The target is small ribosomal subunit protein uS19 from unclassified Mycoplasmatales, possibly just one domain of it.

Target sequence: MSRSLKKELFINPKLKKKIDEYNKKIAELLKQGDEQKEIDKIYSNPIKVWSRSSTIYPEMIGFTIEIHKGKGFTKRQITQNMVGHKLGVFSPTRKTGKKGKAGTH

Starting binder: DEELLRRAEEEARGRKPLAVPRVRSREAERLERRLERLARRIRRYDPRYPVSVVIKEGITRVALRPEEDYSPEVRRLVREMRRILREIRRLAQ

This is the structural model for those sequences.
């Protein structure tokens, strides 16, 4: 077993700041006694992310992330099963093969 | 992974998390620990619809589906989790 299981996980600082801001806003709504409906709006407000190398962490669960993939973004709601994986895993830069075909360059 | 993407998409059809404030009291802390235990039990009995409990940054978040989506055996656990969330919210007032 490699030591990599104990390493600090990379999270783009701008993404972490945005998540912290959104969670702080949720906390403020809760202090005001606001309905879950208002909190749902925060979760639904998409965050665009270019840093595909960021690791998904538990405080991100529920938020809507648009993950860059070269030809736009893939929108994903973060879930429990995604925690610990890098964002890029959920926004494949997939090719079905025609333009990137072997031998074209 | 394709399986990883499929499970993430299915879980996301569920719901946005329910959020309640954290309350700094022994009773609220006991309720929070009970939420975590119930979530582990539900995941064991009904893995089709995982439950998440995240308690950080002054907020307790629970991702649940409507109780009708769970098996009858698990529904009482889901109802208990909802009751606990209501009690934590009451303690926060």
């Amino acid at each position: 077993m490699s030591r990599s299981l104990k390493k600090e996980l990379f999270i783009n600082p701008k993404l972490k700041k945005k998540i912290d801001e959104y969670n702080k806003k949720i906390a403020e709504l809760l202090k005001q006694g606001d309905e879950q409906k208002e909190i749902d709006k925060i979760y639904s407000n998409p965050i665009k992310v270019w840093s595909r190398s960021s690791t998904i962490y538990p405080e991100m669960i529920g938020f809507t992330i648009e993950i860059h993939k070269g030809k736009g973004f893939t929108k994903r709601q973060i879930t429990q099963n995604m925690v610990g994986h890098k964002l890029g895993v959920f926004s494949p830069t997939r090719k079905t093969g025609k333009k990137g075909k072997a031998g074209t360059h | 992974d394709e399986e990883l993407l499929r499970r993430a998409e299915e879980e996301a059809r569920g719901r946005k998390p329910l959020a309640v404030p954290r309350v700094r009291s022994r009773e609220a802390e006991r309720l929070e620990r009970r939420l975590e235990r119930l979530a582990r039990r539900i995941r064991r009995y009904d893995p089709r619809y995982p439950v998440s409990v995240v308690i950080k940054e002054g907020i307790t978040r629970v991702a649940l589906r409507p109780e009708e989506d769970y098996s009858p055996e698990v529904r009482r656990l889901v109802r208990e989790m909802r009751r606990i969330l209501r009690e934590i919210r009451r303690l926060a007032q």

Every structure and binding outcome here is a prediction from modeling, not a measurement.

## Variant 1: helix 1 and strand 1

The p.Leu5Ile/p.Leu18Ser/p.Val20Leu variant is predicted to be affinity-reducing. In the starting binder, our reference, Leu5 rests on target Phe90 and Pro92, Leu18 meets target Gln36, and Val20 grazes target Leu30. The variant has no reliable placement, so we cannot say which mutation hurts. The starting binder stays.

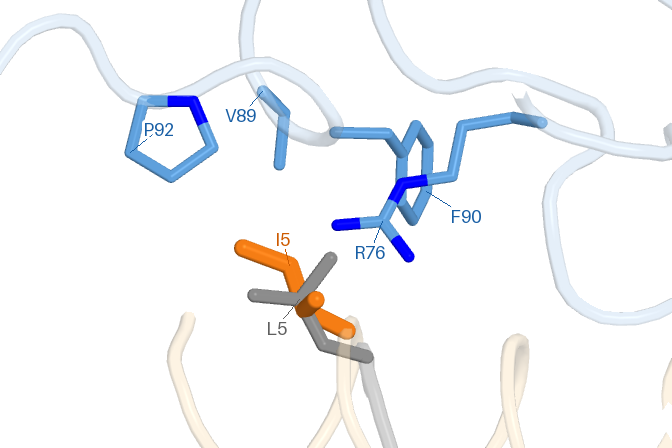
The p.Leu5Ile site by target Phe90 and Pro92, with the old side chain gray, the new one orange and target residues blue. Here and below, any dashes link polar atoms that lie close in one sampled model; the description keeps to bonds found in a majority of the models.

## Variant 2: positions 11, 12 and 19

Given p.Glu11Ala/p.Ala12Thr/p.Ala19Phe, the model expects diminished binding. Binder Glu11 hydrogen-bonds to target Thr79 and Asn81, which an alanine side chain cannot do. Binder Ala12 lies against target Gln77, and Ala19 against target Leu30 and Ile39, so larger residues may crowd both sites. No dependable complex emerges, and the reference stands.

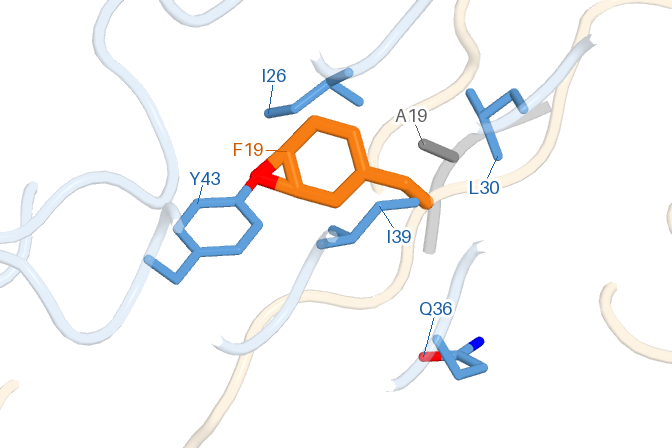
The p.Ala19Phe site near target Leu30, Gln36 and Ile39.

## Variant 3: position 59

Following p.Ile59Tyr, predicted affinity is roughly maintained. On binder strand 3, Ile59 covers target Asn23, Ile26, Ala27 and Leu30. Tyrosine keeps only Asn23 but hydrogen-bonds to it, apparently an even exchange for the hydrophobic packing. The mutation is not kept.

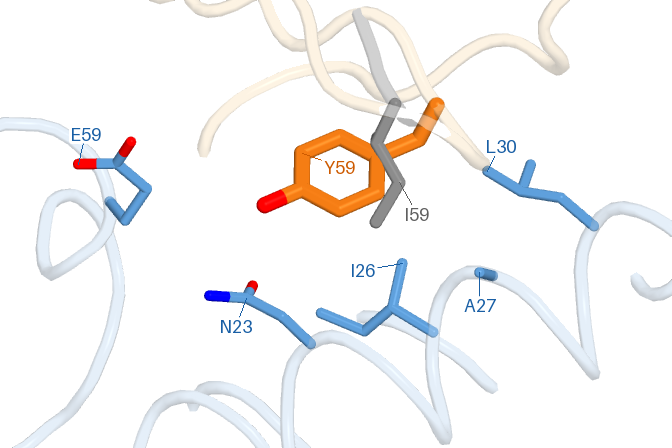
The p.Ile59Tyr site beside target Asn23, Ile26, Ala27 and Leu30.

## Variant 4: position 16

In silico, the p.Lys16Asn variant's affinity improves over the reference. Lys16, in the binder loop after helix 1, lies along target Asp40, Tyr43 and Ser44 without forming a salt bridge. Asparagine still meets Asp40 and Tyr43 and adds hydrogen bonds to target Asp40 and Gln77. A short amide that both donates and accepts seems well matched to this polar spot. This becomes the reference.

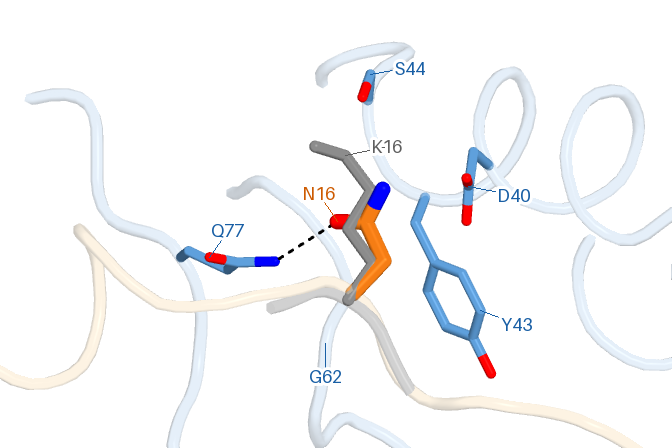
The p.Lys16Asn site among target Asp40, Tyr43 and Gln77.

## Variant 5: arginine at 16

The p.Asn16Arg variant probably binds worse, by the model's estimate. Arginine hydrogen-bonds to target Ser44 and Gln77 but loses Asp40, despite the complementary charge. The new bond to Ser44 seemingly does not repay that loss, and binder Asn16 stays.

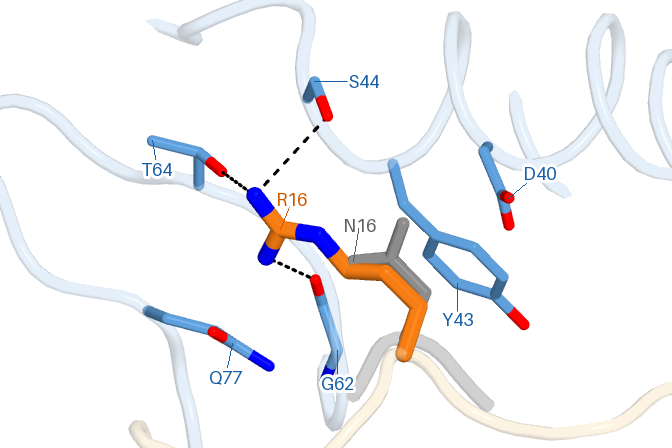
The p.Asn16Arg site with target Asp40, Ser44 and Gln77.

## Variant 6: histidine at 16

The prediction for p.Asn16His is reduced affinity. The ring fits against target Asp40, Tyr43 and Ser44 and hydrogen-bonds to Ser44, but the bonds to target Asp40 and Gln77 disappear. Filling the space appears to matter less than reaching those partners, so the reference is unchanged.

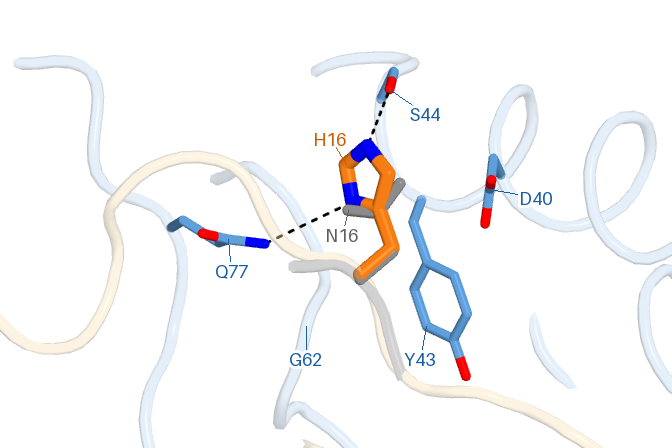
The p.Asn16His site with target Asp40, Tyr43 and Ser44.

## Variant 7: positions 52, 59 and 61

With p.Ser52Pro/p.Ile59Tyr/p.Arg61Lys, the model expects greatly improved binding. Proline in the binder loop keeps serine's contact with target Gln80 and adds target Ile61. Binder Tyr59 leaves the hydrophobic patch for target Asn23. Binder Lys61 retains arginine's hydrogen bond to that asparagine, lies against target Tyr43 and bonds to the backbone of target Glu59 and Ile61, whose carbonyls should suit its compact ammonium group.

Tyrosine alone was neutral earlier, which points toward the other mutations or their combination, but neither is isolated. All three enter the reference.

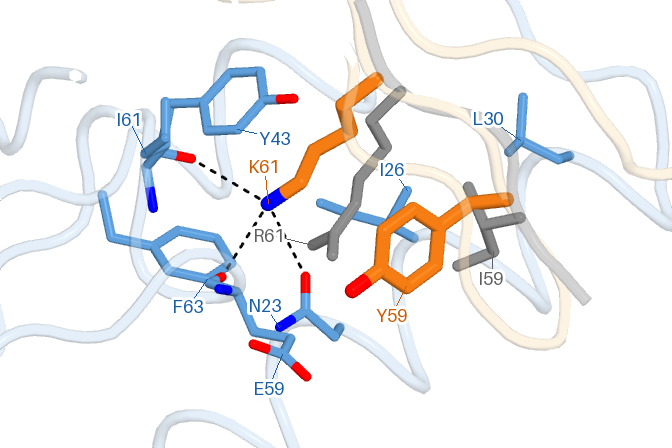
The p.Arg61Lys/p.Ile59Tyr sites near target Asn23, Tyr43, Glu59 and Ile61.

## Variant 8: arginine at 16 in the new background

After p.Asn16Arg, computed affinity decreases relative to the reference. This time arginine touches target Asp40 and hydrogen-bonds to target Ser44 and Gln77. It still lacks asparagine's hydrogen bond to Asp40, which may be the cost. Binder Asn16 is retained.

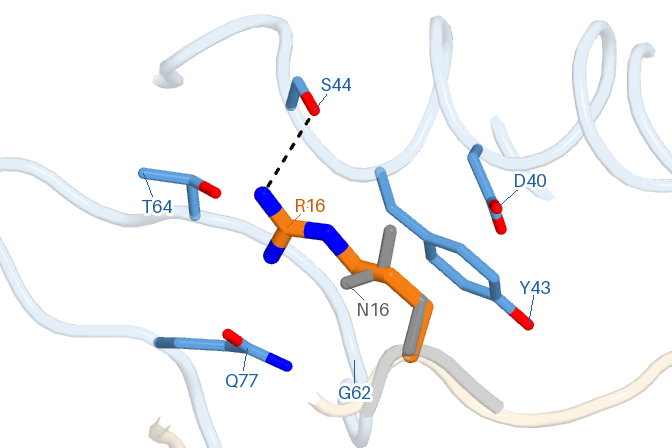
The p.Asn16Arg site near target Asp40, Tyr43, Ser44 and Gln77.

## Variant 9: positions 12, 19 and 89

In silico, the p.Ala12His/p.Ala19Trp/p.Arg89Gln variant's affinity falls far below the reference, which stays. Binder Ala12 and Arg89, the latter on helix 3, only skim the target. Binder Ala19 sits close, with its backbone hydrogen-bonded to target Gln36, and tryptophan could push that strand away. This is only a suspicion, since the variant cannot be placed reliably.

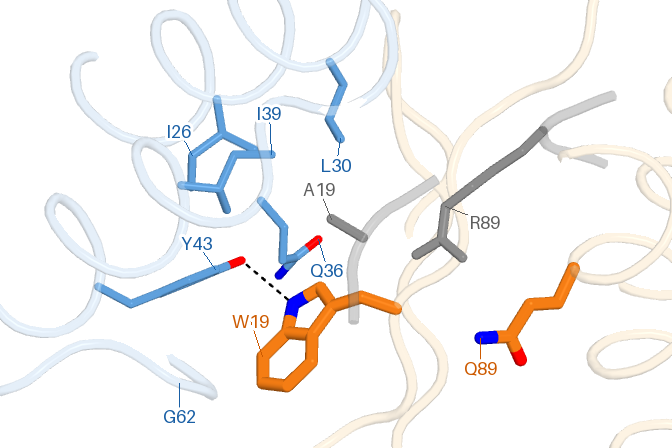
The p.Ala19Trp/p.Arg89Gln sites around target Leu30, Gln36 and Ile39.

## Variant 10: positions 8, 58 and 59

The p.Ala8Ser/p.Gly58Asn/p.Tyr59Phe variant is expected to bind worse. Binder Phe59 recovers target Ile26, Ala27 and Leu30, and binder Asn58 reaches Ala27, which glycine only brushed. On helix 1, however, Ser8 keeps target Met82 but loses Phe90. A hydroxyl in that greasy site, or the loss of glycine's flexibility in the loop, might outweigh the added packing. None is kept.

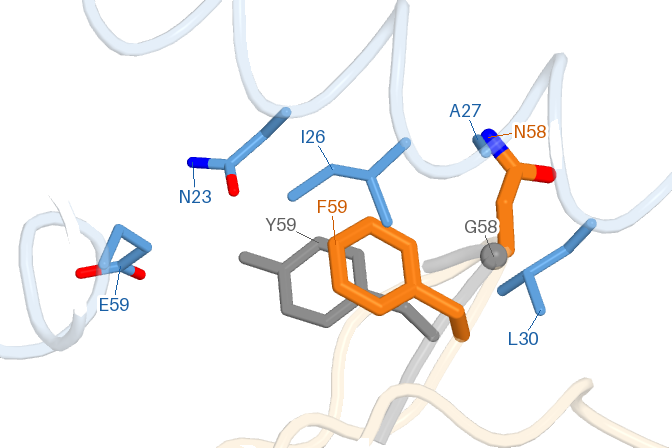
The p.Tyr59Phe/p.Gly58Asn sites beside target Asn23, Ile26, Ala27 and Leu30.

## Variant 11: position 56

The model classes p.Lys56Leu as affinity-enhancing. This binder loop residue gives up its salt bridge to target Glu59 and instead nestles against both Glu59 and target Asn23. Nearby, binder Tyr59 gains a hydrogen bond to Asn23 and contact with target Ile26, although binder Pro17 and Pro21 shed some contacts. An exposed salt bridge is often worth little, and closer packing plausibly pays better here. Leu56 joins the reference.

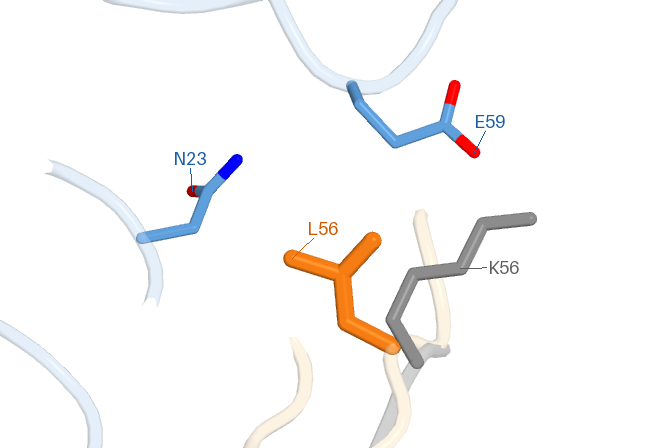
The p.Lys56Leu site by target Asn23 and Glu59.

## Variant 12: position 61

Given p.Lys61Phe, the model expects sharply diminished binding and finds no trustworthy complex. A phenyl ring cannot replace lysine's hydrogen bonds to target Asn23 and the backbone of target Glu59 and Ile61, and its bulk may not fit. Because the mutation comes alone, it is good evidence that binder Lys61 matters, and lysine stays.

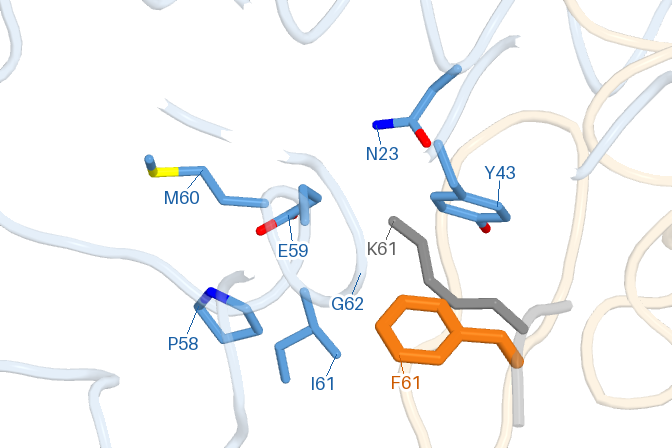
The p.Lys61Phe variant laid onto the earlier design's pose, near target Asn23, Tyr43, Glu59 and Ile61.

## Variant 13: positions 16, 19 and 56

Following p.Asn16Arg/p.Ala19Val/p.Leu56Tyr, predicted affinity drops steeply. Binder Arg16 again lacks the hydrogen bond to target Asp40, Val19 keeps alanine's contacts, and Tyr56 holds target Asn23 but loses target Glu59. These modest contact changes do not fully explain so large a fall. The reference stands.

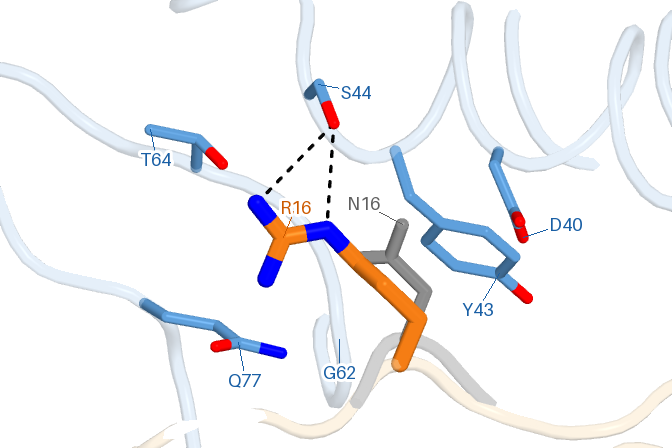
The p.Asn16Arg site of this variant, with target Asp40, Ser44 and Gln77.

## Variant 14: positions 4, 43 and 52

In silico, the p.Leu4Trp/p.Arg43Tyr/p.Pro52Asn variant's affinity declines severely. In the reference, binder Leu4 fits against target His85 and Phe90, Arg43 on helix 2 hydrogen-bonds to target Asn81, and Pro52 contacts target Ile61 and Gln80. Extra bulk, lost charge or a looser loop could each be responsible, but there is no credible structure to tell us. All three are dropped.

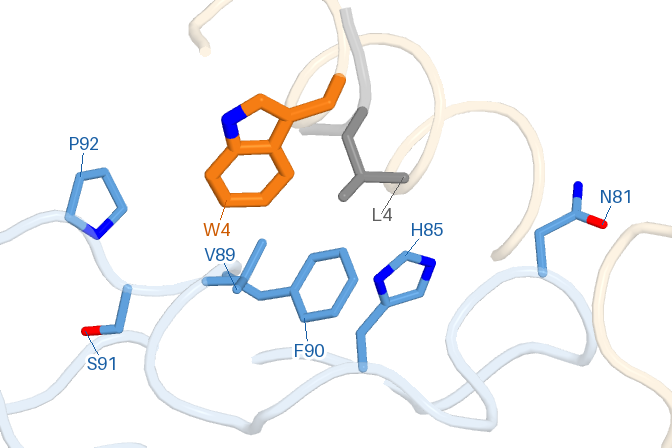
The p.Leu4Trp site near target His85, Val89 and Phe90.

## Variant 15: positions 4, 11 and 89

The p.Leu4Ile/p.Glu11Asp/p.Arg89Tyr variant probably binds much worse, according to the model. The binder shifts on the target, and its Tyr89 settles against target Ala27, Glu28 and Lys31, while neither Ile4 nor Asp11 keeps a stable contact. Aspartate may be too short for glutamate's bonds to target Thr79, Gln80 and Asn81, or the tyrosine may draw the binder aside. The reference is unchanged.

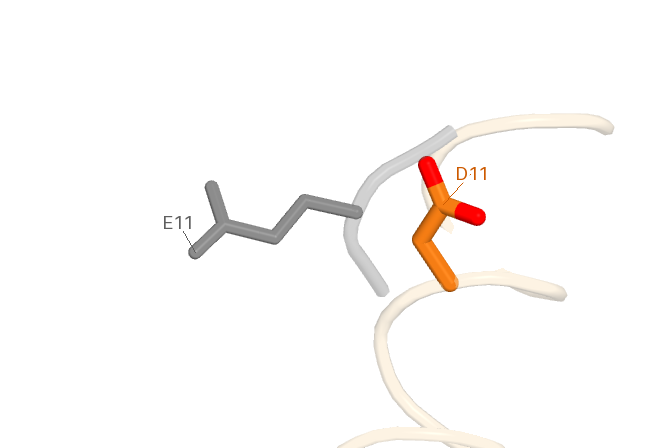
The p.Glu11Asp site with the old binder laid onto the new pose, where no target residue is close enough to draw.

## Variant 16: arginine at 16 alongside Leu56

The prediction for p.Asn16Arg in this background is affinity-neutral. Arginine keeps the hydrogen bond to target Gln77 and now also bonds to target Thr64 and the backbone of target Gly62. These may offset the missing bond to target Asp40, although the contacts do not show why it sits differently here. Binder Asn16 stays.

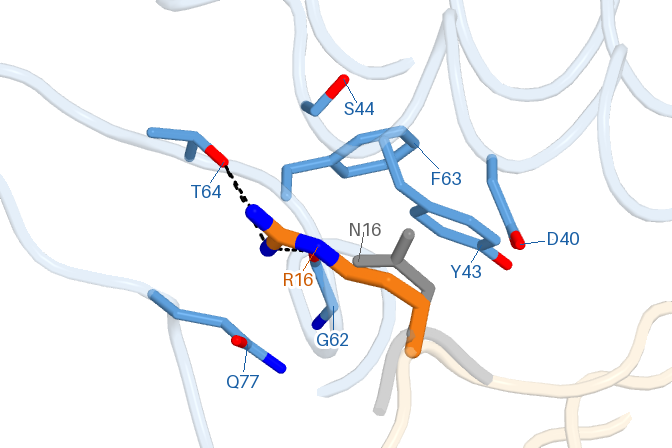
The p.Asn16Arg site with target Asp40, Gly62, Thr64 and Gln77.

## What the target wants

The best design is variant 11, carrying p.Lys16Asn/p.Ser52Pro/p.Lys56Leu/p.Ile59Tyr/p.Arg61Lys relative to the start. It is predicted to bind far better than the starting binder, with a confidently modeled interface.

Final binder: DEELLRRAEEEARGRNPLAVPRVRSREAERLERRLERLARRIRRYDPRYPVPVVILEGYTKVALRPEEDYSPEVRRLVREMRRILREIRRLAQ

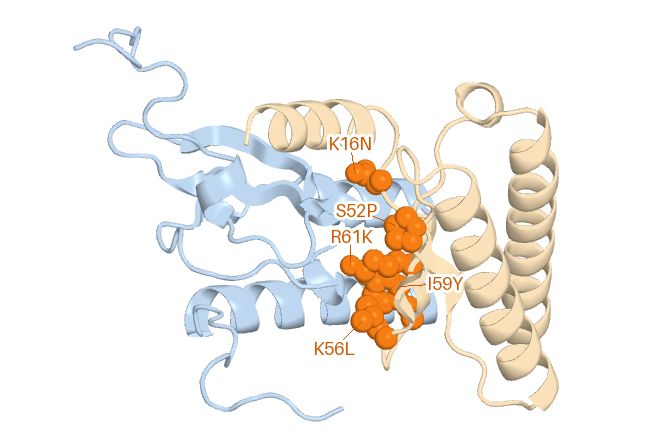
The whole final complex, with the target pale blue, the binder pale orange and side chains that differ from the start as orange spheres.

The predictions most clearly favor a short amide at binder position 16, bridging target Asp40 and Gln77, and leucine at binder 56, against target Asn23 and Glu59. At binder 61 they favor lysine, donating hydrogen bonds to target Asn23 and the nearby backbone. Binder Pro52 and Tyr59 arrived with that lysine, so their individual worth is uncertain.

Other positions were tested only in combination, or not at all. On binder helix 1, the models support aliphatic residues at 4, 5 and 8 around target Phe90, with Glu9 paired to target Arg76 and Glu11 reaching target Thr79 and Asn81. They also support a small residue at binder 19, by target Leu30 and Ile39, and binder Arg43 bonded to target Asn81.

The predictions argue against phenylalanine at binder 61 and histidine at 16, where arginine at best breaks even. More tentatively, they disfavor enlarging binder Ala19 or shortening Glu11.